Substitutions in an antibody Fv against ParE

The target is the plasmid stabilization system protein ParE from Prolixibacter: MTQRKVILTPKAENEFSQLRKFLSGEWSPRVGTNLERKIDWLLEELVQNPESFPTTTSGDYHVARPGRTTSVFFTFDDREICIQSIVDTRLNPKVNNS

The starting Fv, numbered sequentially along each chain, with its residues marked VH or VL below: VH: QVQLQESGPGLVAPSQSLSITCTVSGFSLTKADVNWVRQPPGKGLEWLGMILSDGDTYYNSALKSRLSISKDNSKSQVFLKMNSLHTDDTARYYCARENDFEYAYWGQGTTVTVSS VL: DIVLTQSPASLSASVGETVTITCRASGNINGNLAWYQQKQGKSPQLLVYYAPILQDGVPSRFSGSGSGTQYSLKINSLQPDDFGSYYCQHLSHDTDTFGGGTKLEIK

Backbone model:
Amino acid sequence: MTQRKVILTPKAENEFSQLRKFLSGEWSPRVGTNLERKIDWLLEELVQNPESFPTTTSGDYHVARPGRTTSVFFTFDDREICIQSIVDTRLNPKVNNS
Amino acid sequence: QVQLQESGPGLVAPSQSLSITCTVSGFSLTKADVNWVRQPPGKGLEWLGMILSDGDTYYNSALKSRLSISKDNSKSQVFLKMNSLHTDDTARYYCARENDFEYAYWGQGTTVTVSS
Amino acid sequence: DIVLTQSPASLSASVGETVTITCRASGNINGNLAWYQQKQGKSPQLLVYYAPILQDGVPSRFSGSGSGTQYSLKINSLQPDDFGSYYCQHLSHDTDTFGGGTKLEIK
């Protein structure tokens, strides 16, 4: 087996679908397309070297930040990379600047 | 059609303040981030700072004490202010729209000369 | 803050040649890198973003590659219009940084 499989949890699939629709509708189709392109590139990078991405403070997840506003939380083992969550500050803005 | 246009003073004396206005059209400042970049004559690009769609600002750490970025969403204008000018601040100043990691749209730039 | 080191600082090449420009980051930037072309007297123009993604309308003879701390821009079959300056840029959540630039001149 030469590569890990990449899977998305149902949560991550729903979050990505919601984010793509939001950006395409409320921002522009180009912003939605750029999200798709960046996620596709990120998944290829994760397959090659998931260890290069930092862990969260809790240590429960690794995080990739494809750009300024999007965060992708994932876990992995020898066989799989599991995308646990995809969030974006444009859809989930900061509360009270905390 | 997306456009950005910088308007500045041209010539400014040392120790004074610089004010540049970036006027935008074809998009809303509530749906894009705007960055300021300068280029001294014959030199490379230097990032100055940005104002996000939500109004948060971030600055180049070396210049932060002298910089202020603000905007007026209803007028489609972004403002750059730099205090305590030196002759080293002579440069062409650009504003650029960032939309998810791409500065695909730049103004033509405005040249500011800091000289007595 | 991340520091970007571009090399070479200048490069001479002939029409039809293939050239490669490199950009090294002081820490892992995980593909958050863009490339710009600037012709003399003009504003910078986006070529490539998020490492290999080609901006719409940019000819396919331009390509970006790299990962981690090492990134490259390759220009196949140079055209007369390709001569000028090239900059890499790292974008993060709170800062942006440009490389020092590469001047590409006609031999």

All structures and outcomes here are computed predictions, with no laboratory measurement behind them.

1. The first mutant combines VH K31→S and VL N30→Y. The lysine forms a salt bridge with target E26, hydrogen-bonds to its backbone and lies against W27, while the asparagine rests on target F53. Given this pair, the model would expect greatly improved binding. Serine keeps the lysine's contacts except the salt bridge, and tyrosine covers both F53 and P54. An aromatic ring plausibly suits this nonpolar patch, though neither substitution can be credited alone. This mutant becomes the template, the design on which further substitutions are made.

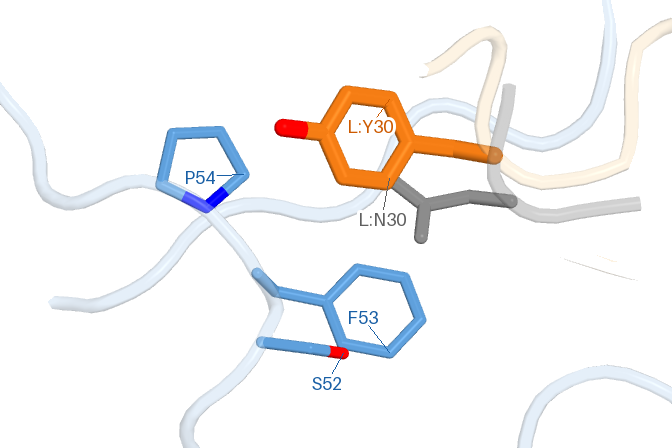
VL N30→Y beside target S52, F53 and P54, with the old side chain gray, the new one orange and target residues blue. Here and below, any dashes link polar atoms that lie close in one sampled model; only those that persist from model to model count as bonds in the text.

2. Next come VH S31→K and VH E102→D. The serine touches target E26 and W27, and the glutamate hydrogen-bonds to target N34. In this variant, the predicted interaction is much weaker. Lysine recovers the E26 salt bridge, but VH S53 loses contact with W27, and the shorter aspartate trades N34 for a salt bridge with R30. Either substitution could be responsible, and the added charge pairs evidently do not compensate. The template stays.

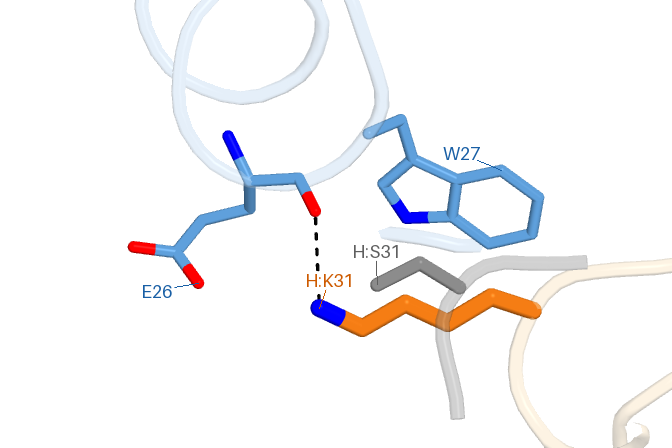
VH S31→K beside target E26 and W27.

3. VH S31→W replaces the same serine next to target E26 and W27, while VL Y50→A removes a ring lying against target K38, W41 and P66. In silico, the pair should lower affinity sharply. The model cannot place this mutant reliably, so there are no new contacts to interpret. Losing the tyrosine's broad surface or crowding in a tryptophan could each do harm. Neither is kept.

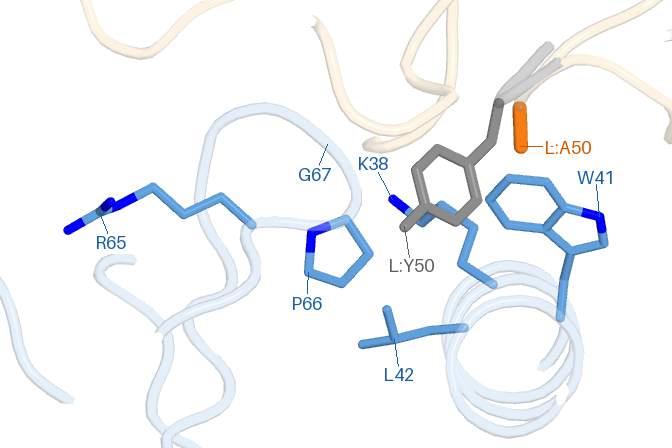
VL Y50→A, laid onto the earlier design's pose, with target K38, W41, L42 and P66.

4. VH N99→D changes a CDR-H3 asparagine that rests against target V31. My read of the prediction is a probable gain in affinity. Aspartate keeps the V31 contact and adds a salt bridge with R30, to which VL Q55 also now hydrogen-bonds. Because the two side chains have nearly the same shape, the benefit likely comes from adding a complementary charge without disturbing the fit. This becomes the template.

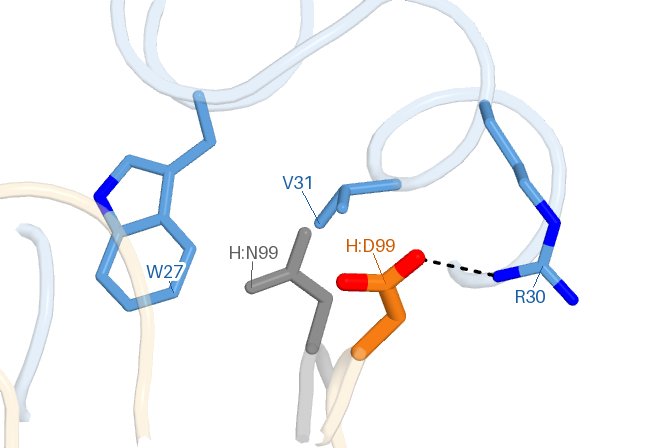
VH N99→D beside target W27, R30 and V31.

5. VL L91→D replaces a CDR-L3 leucine that only grazes target R68. Given this substitution, the model would expect greatly diminished binding. Aspartate does form a salt bridge with R68, but VH D100 loses its hydrogen bond to that residue's backbone and VL Y50 leaves target L42. Other binder acids already surround R68, so one more may cost more in repulsion and lost hydration than it returns. The template is unchanged.

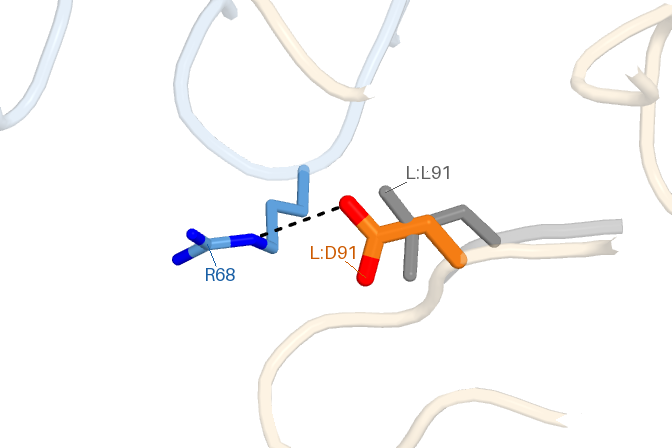
VL L91→D beside target R68.

6. VL Y49→N alters a framework tyrosine that hydrogen-bonds to target N34 and lies against N34 and K38. In this variant, the modelled interaction is severely weakened. Asparagine hardly reaches K38 and loses N34, while the contacts of VH D100 with the R68 backbone and VL Y50 with L42 also disappear. The tyrosine's length and flat surface seem necessary to meet this helix, so it stays.

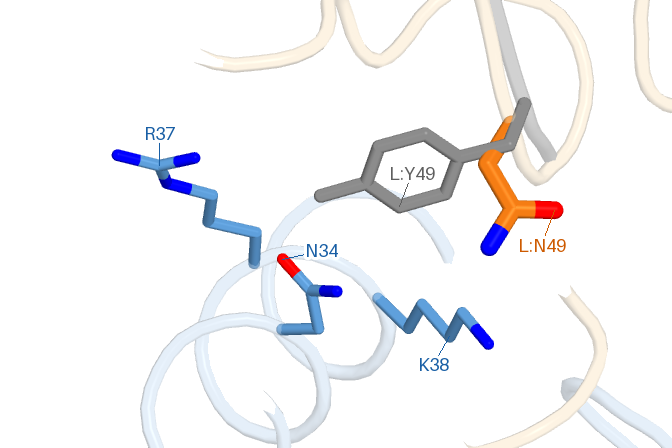
VL Y49→N beside target N34, R37 and K38.

7. VL Y50→R exchanges the ring that touches target K38, W41, L42 and P66 for a flexible cation. In silico, this should lower affinity substantially. No dependable pose emerges. Together with the alanine in mutant 3, this suggests that the largely nonpolar patch needs the ring, and a positive charge near K38 may be a further liability. The tyrosine is retained.

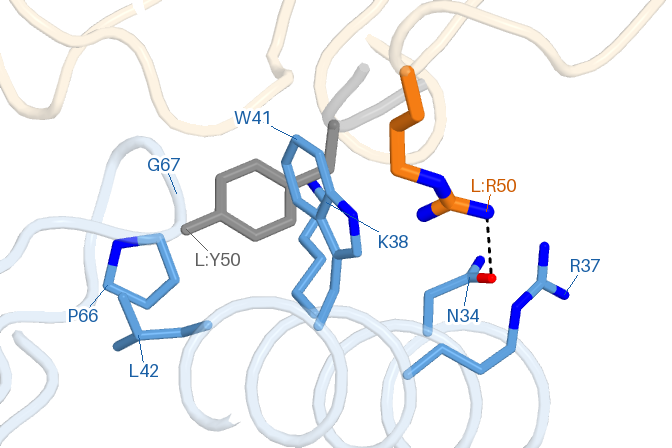
VL Y50→R with target K38, W41, L42 and P66.

8. VL N28→V and VL L91→S change residues that only brush target S52 and R68, respectively. I read the prediction as a probable loss in affinity. Valine makes no lasting contact, and serine remains at the fringe of R68. Elsewhere, VH D100 loses its salt bridge with K38 and its hydrogen bond to the R68 backbone. These shifts do not show which substitution is responsible, and the pair is set aside.

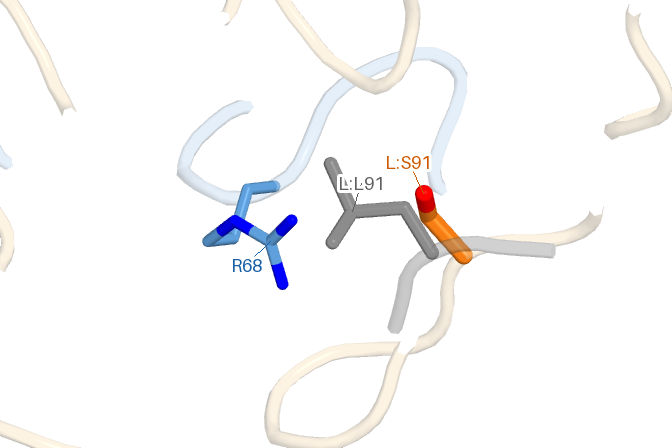
VL L91→S beside target R68.

9. VH S31→D replaces the serine contacting target E26 and W27, and VL L91→F enlarges the leucine at the edge of target R68. Given both, the model would expect much poorer binding. Phenylalanine settles against G67 and R68, but aspartate loses the serine's contacts and puts a negative charge near E26. VH S53 also leaves W27. Repulsion is a plausible cause, although the bulkier ring may contribute. The template stays.

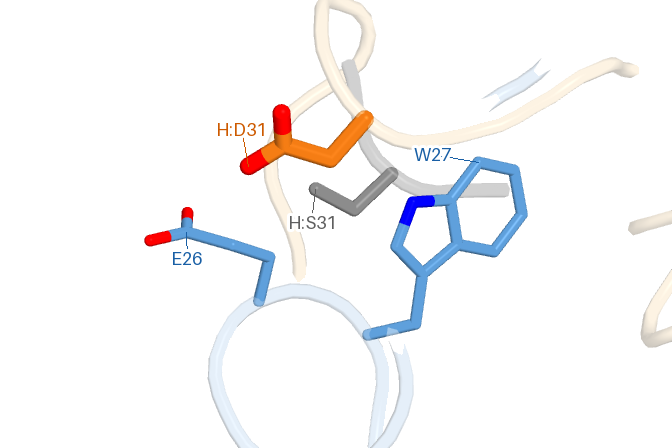
VH S31→D beside target E26 and W27.

10. This mutant pairs VL G31→L with VL L91→S. The glycine has no stable target contact, and the leucine skims target R68. In this variant, the predicted interaction is strengthened. The new leucine lies against E45, while serine still scarcely meets R68. VH S31 gains a backbone hydrogen bond to W27 and VH D99 packs against R30, although VH D100 loses the same bonds as in mutant 8. Since that mutant also carries the serine, filling space beside E45 is the likelier benefit, but it is not tested alone. Both substitutions enter the template.

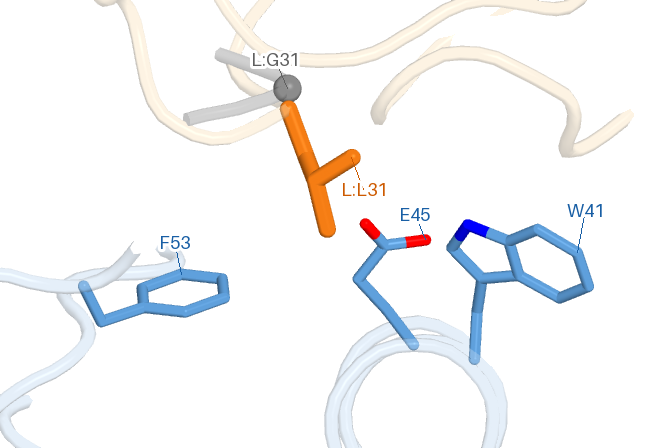
VL G31→L beside target W41, E45 and F53.

11. VH E98→D shortens an acid that forms a salt bridge with target R68. In silico, this should not appreciably alter affinity. Aspartate keeps the bridge, and VH D100 gains a hydrogen bond to the R68 backbone as VL H93 loses one. The flexible arginine can apparently accommodate either length. The template keeps its glutamate.

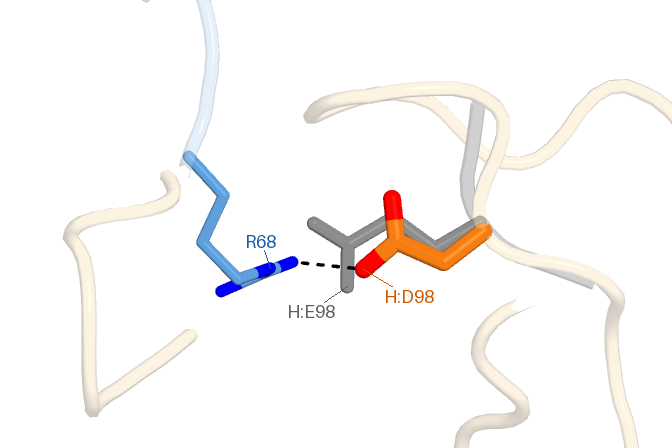
VH E98→D beside target R68.

12. VH D100→N accompanies VL I53→L. The aspartate hydrogen-bonds through its backbone to target K38, touches G67 and pairs with R90, while the isoleucine rests on target R37 and K38. My read of the model is that there is probably no real difference. Asparagine keeps the K38 bond, gives up G67 and R90, and bonds to the R68 backbone. Leucine adds W41, while VH D33 loses its salt bridge with R68. Gains and losses may cancel, and neither substitution is carried forward.

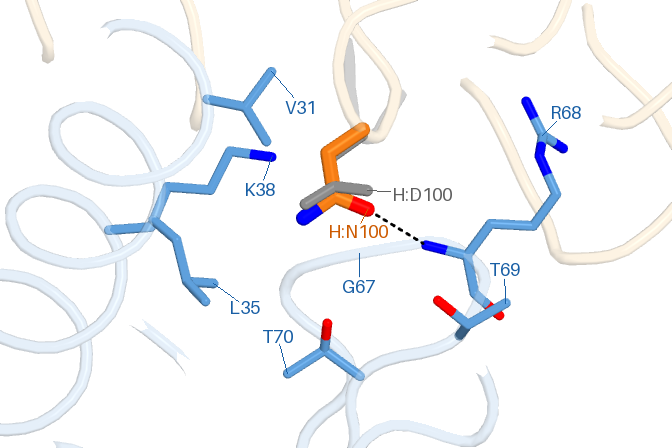
VH D100→N with target K38, G67, R68 and T69.

13. VH F101→G removes a ring lying on target P66, G67 and R68, and VL L31→N replaces the leucine against target E45. Given these substitutions, the model would expect diminished binding. Glycine makes no persistent contact, and asparagine hydrogen-bonds to E45. VH D100 gains polar contacts, but VH L52 and VL H93 lose R68. The new polar bonds probably cannot replace the lost nonpolar packing, though the two positions' shares are unresolved. The template stands.

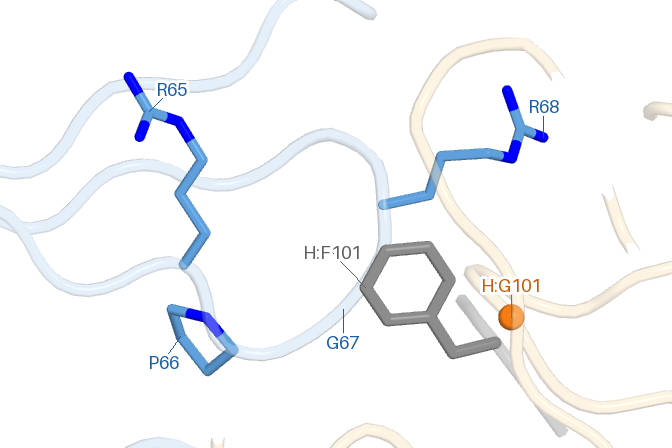
VH F101→G beside target R65, P66, G67 and R68.

14. VH D33→Y and VL Q55→M replace a salt bridge with target R68 and a hydrogen bond to target R30, respectively. In this variant, the computed interaction is essentially preserved. Tyrosine lies against W27 and R68, and methionine against R30, while VH L52 and VH Y105 lose their contacts with those arginines. Arginine offers a hydrocarbon stem as well as a charge, so packing may stand in for polar bonds here. The template does not change.

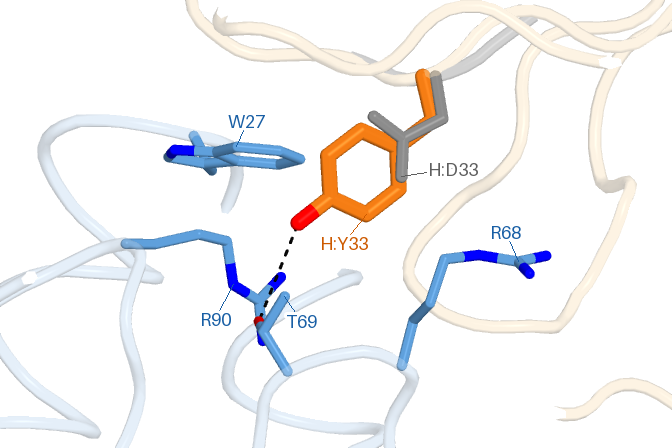
VH D33→Y with target W27, R68, T69 and R90.

15. VL D56→V and VL D96→F remove acids that form salt bridges with target R37 and R68, respectively. In silico, the pair should leave affinity about the same. Neither new side chain holds a target contact, but VL Y49 and the backbone of VL L54 now hydrogen-bond to R37. Both bridges appear dispensable, perhaps because each arginine has other partners. The template keeps both aspartates.

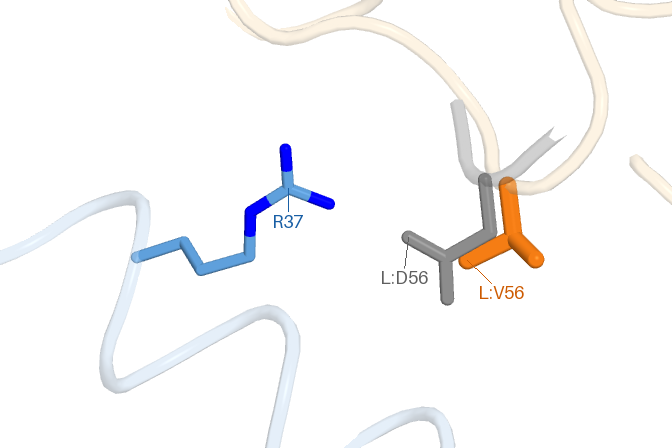
VL D56→V beside target R37.

16. VH D100→Q is combined with VL P52→L. The aspartate contacts target K38, G67 and R90, and the proline rests on target W41. My read of this prediction is a probable drop in affinity. Glutamine keeps K38 and G67 but exchanges the R90 salt bridge for a hydrogen bond to the R68 backbone, and leucine still meets W41. Mutant 12 loses the same bridge with little effect, so the contacts do not readily explain the drop. Glutamine's length or the loss of proline's rigidity might matter. Neither substitution is kept.

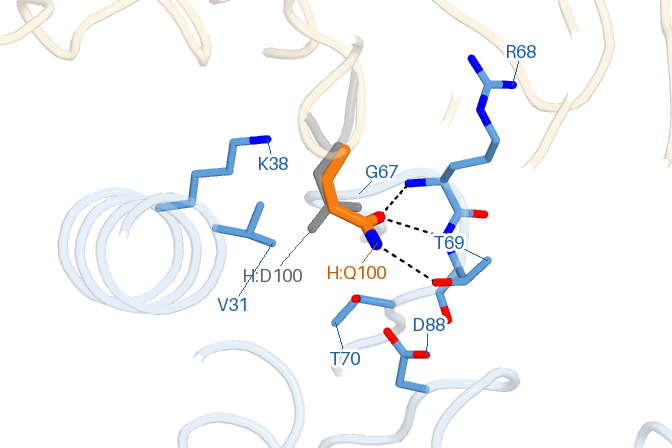
VH D100→Q with target K38, G67, R68 and T69.

The best design overall is mutant 10, which carries VH K31→S, VH N99→D, VL N30→Y, VL G31→L and VL L91→S. Its interface is modelled with confidence, and it is predicted to bind far better than the starting Fv.

Its sequence is: VH: QVQLQESGPGLVAPSQSLSITCTVSGFSLTSADVNWVRQPPGKGLEWLGMILSDGDTYYNSALKSRLSISKDNSKSQVFLKMNSLHTDDTARYYCAREDDFEYAYWGQGTTVTVSS VL: DIVLTQSPASLSASVGETVTITCRASGNIYLNLAWYQQKQGKSPQLLVYYAPILQDGVPSRFSGSGSGTQYSLKINSLQPDDFGSYYCQHSSHDTDTFGGGTKLEIK

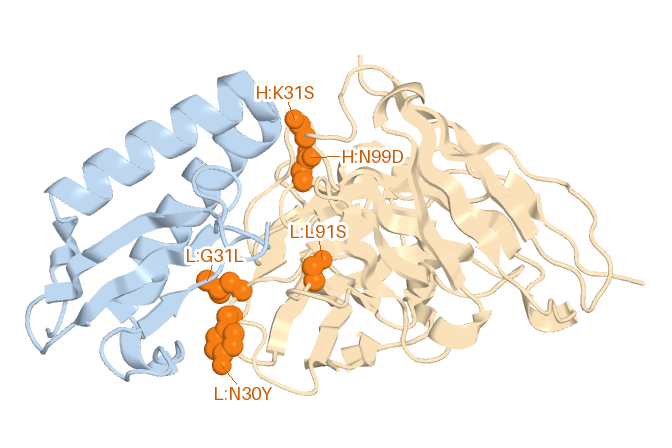
The final complex, with the target pale blue, the binder pale orange and side chains that differ from the start as orange spheres.

Against this target, the predictions favor aromatic coverage of the helix bearing N34, K38 and W41 and of the nearby P66–R68 loop. Single substitutions show the importance of tyrosine at VL 49 and VL 50. Paired substitutions give less direct support to phenylalanine at VH 101, tyrosine at VL 30 against target F53 and P54, and leucine at VL 31 against target E45.

Among polar residues, the predictions favor aspartate at VH 99 facing target R30 and, less certainly, a small neutral serine at VH 31 beside target E26 and W27 and glutamate at VH 102 reaching target N34. Either acid serves at VH 98 opposite target R68, and the salt bridges from VH 33, VH 100, VL 56 and VL 96 appear replaceable. The changes to avoid are replacing the central aromatic rings, adding an acid at VL 91 and, probably, putting bulk or charge at VH 31. A new salt bridge seems to help only when the surrounding fit survives it.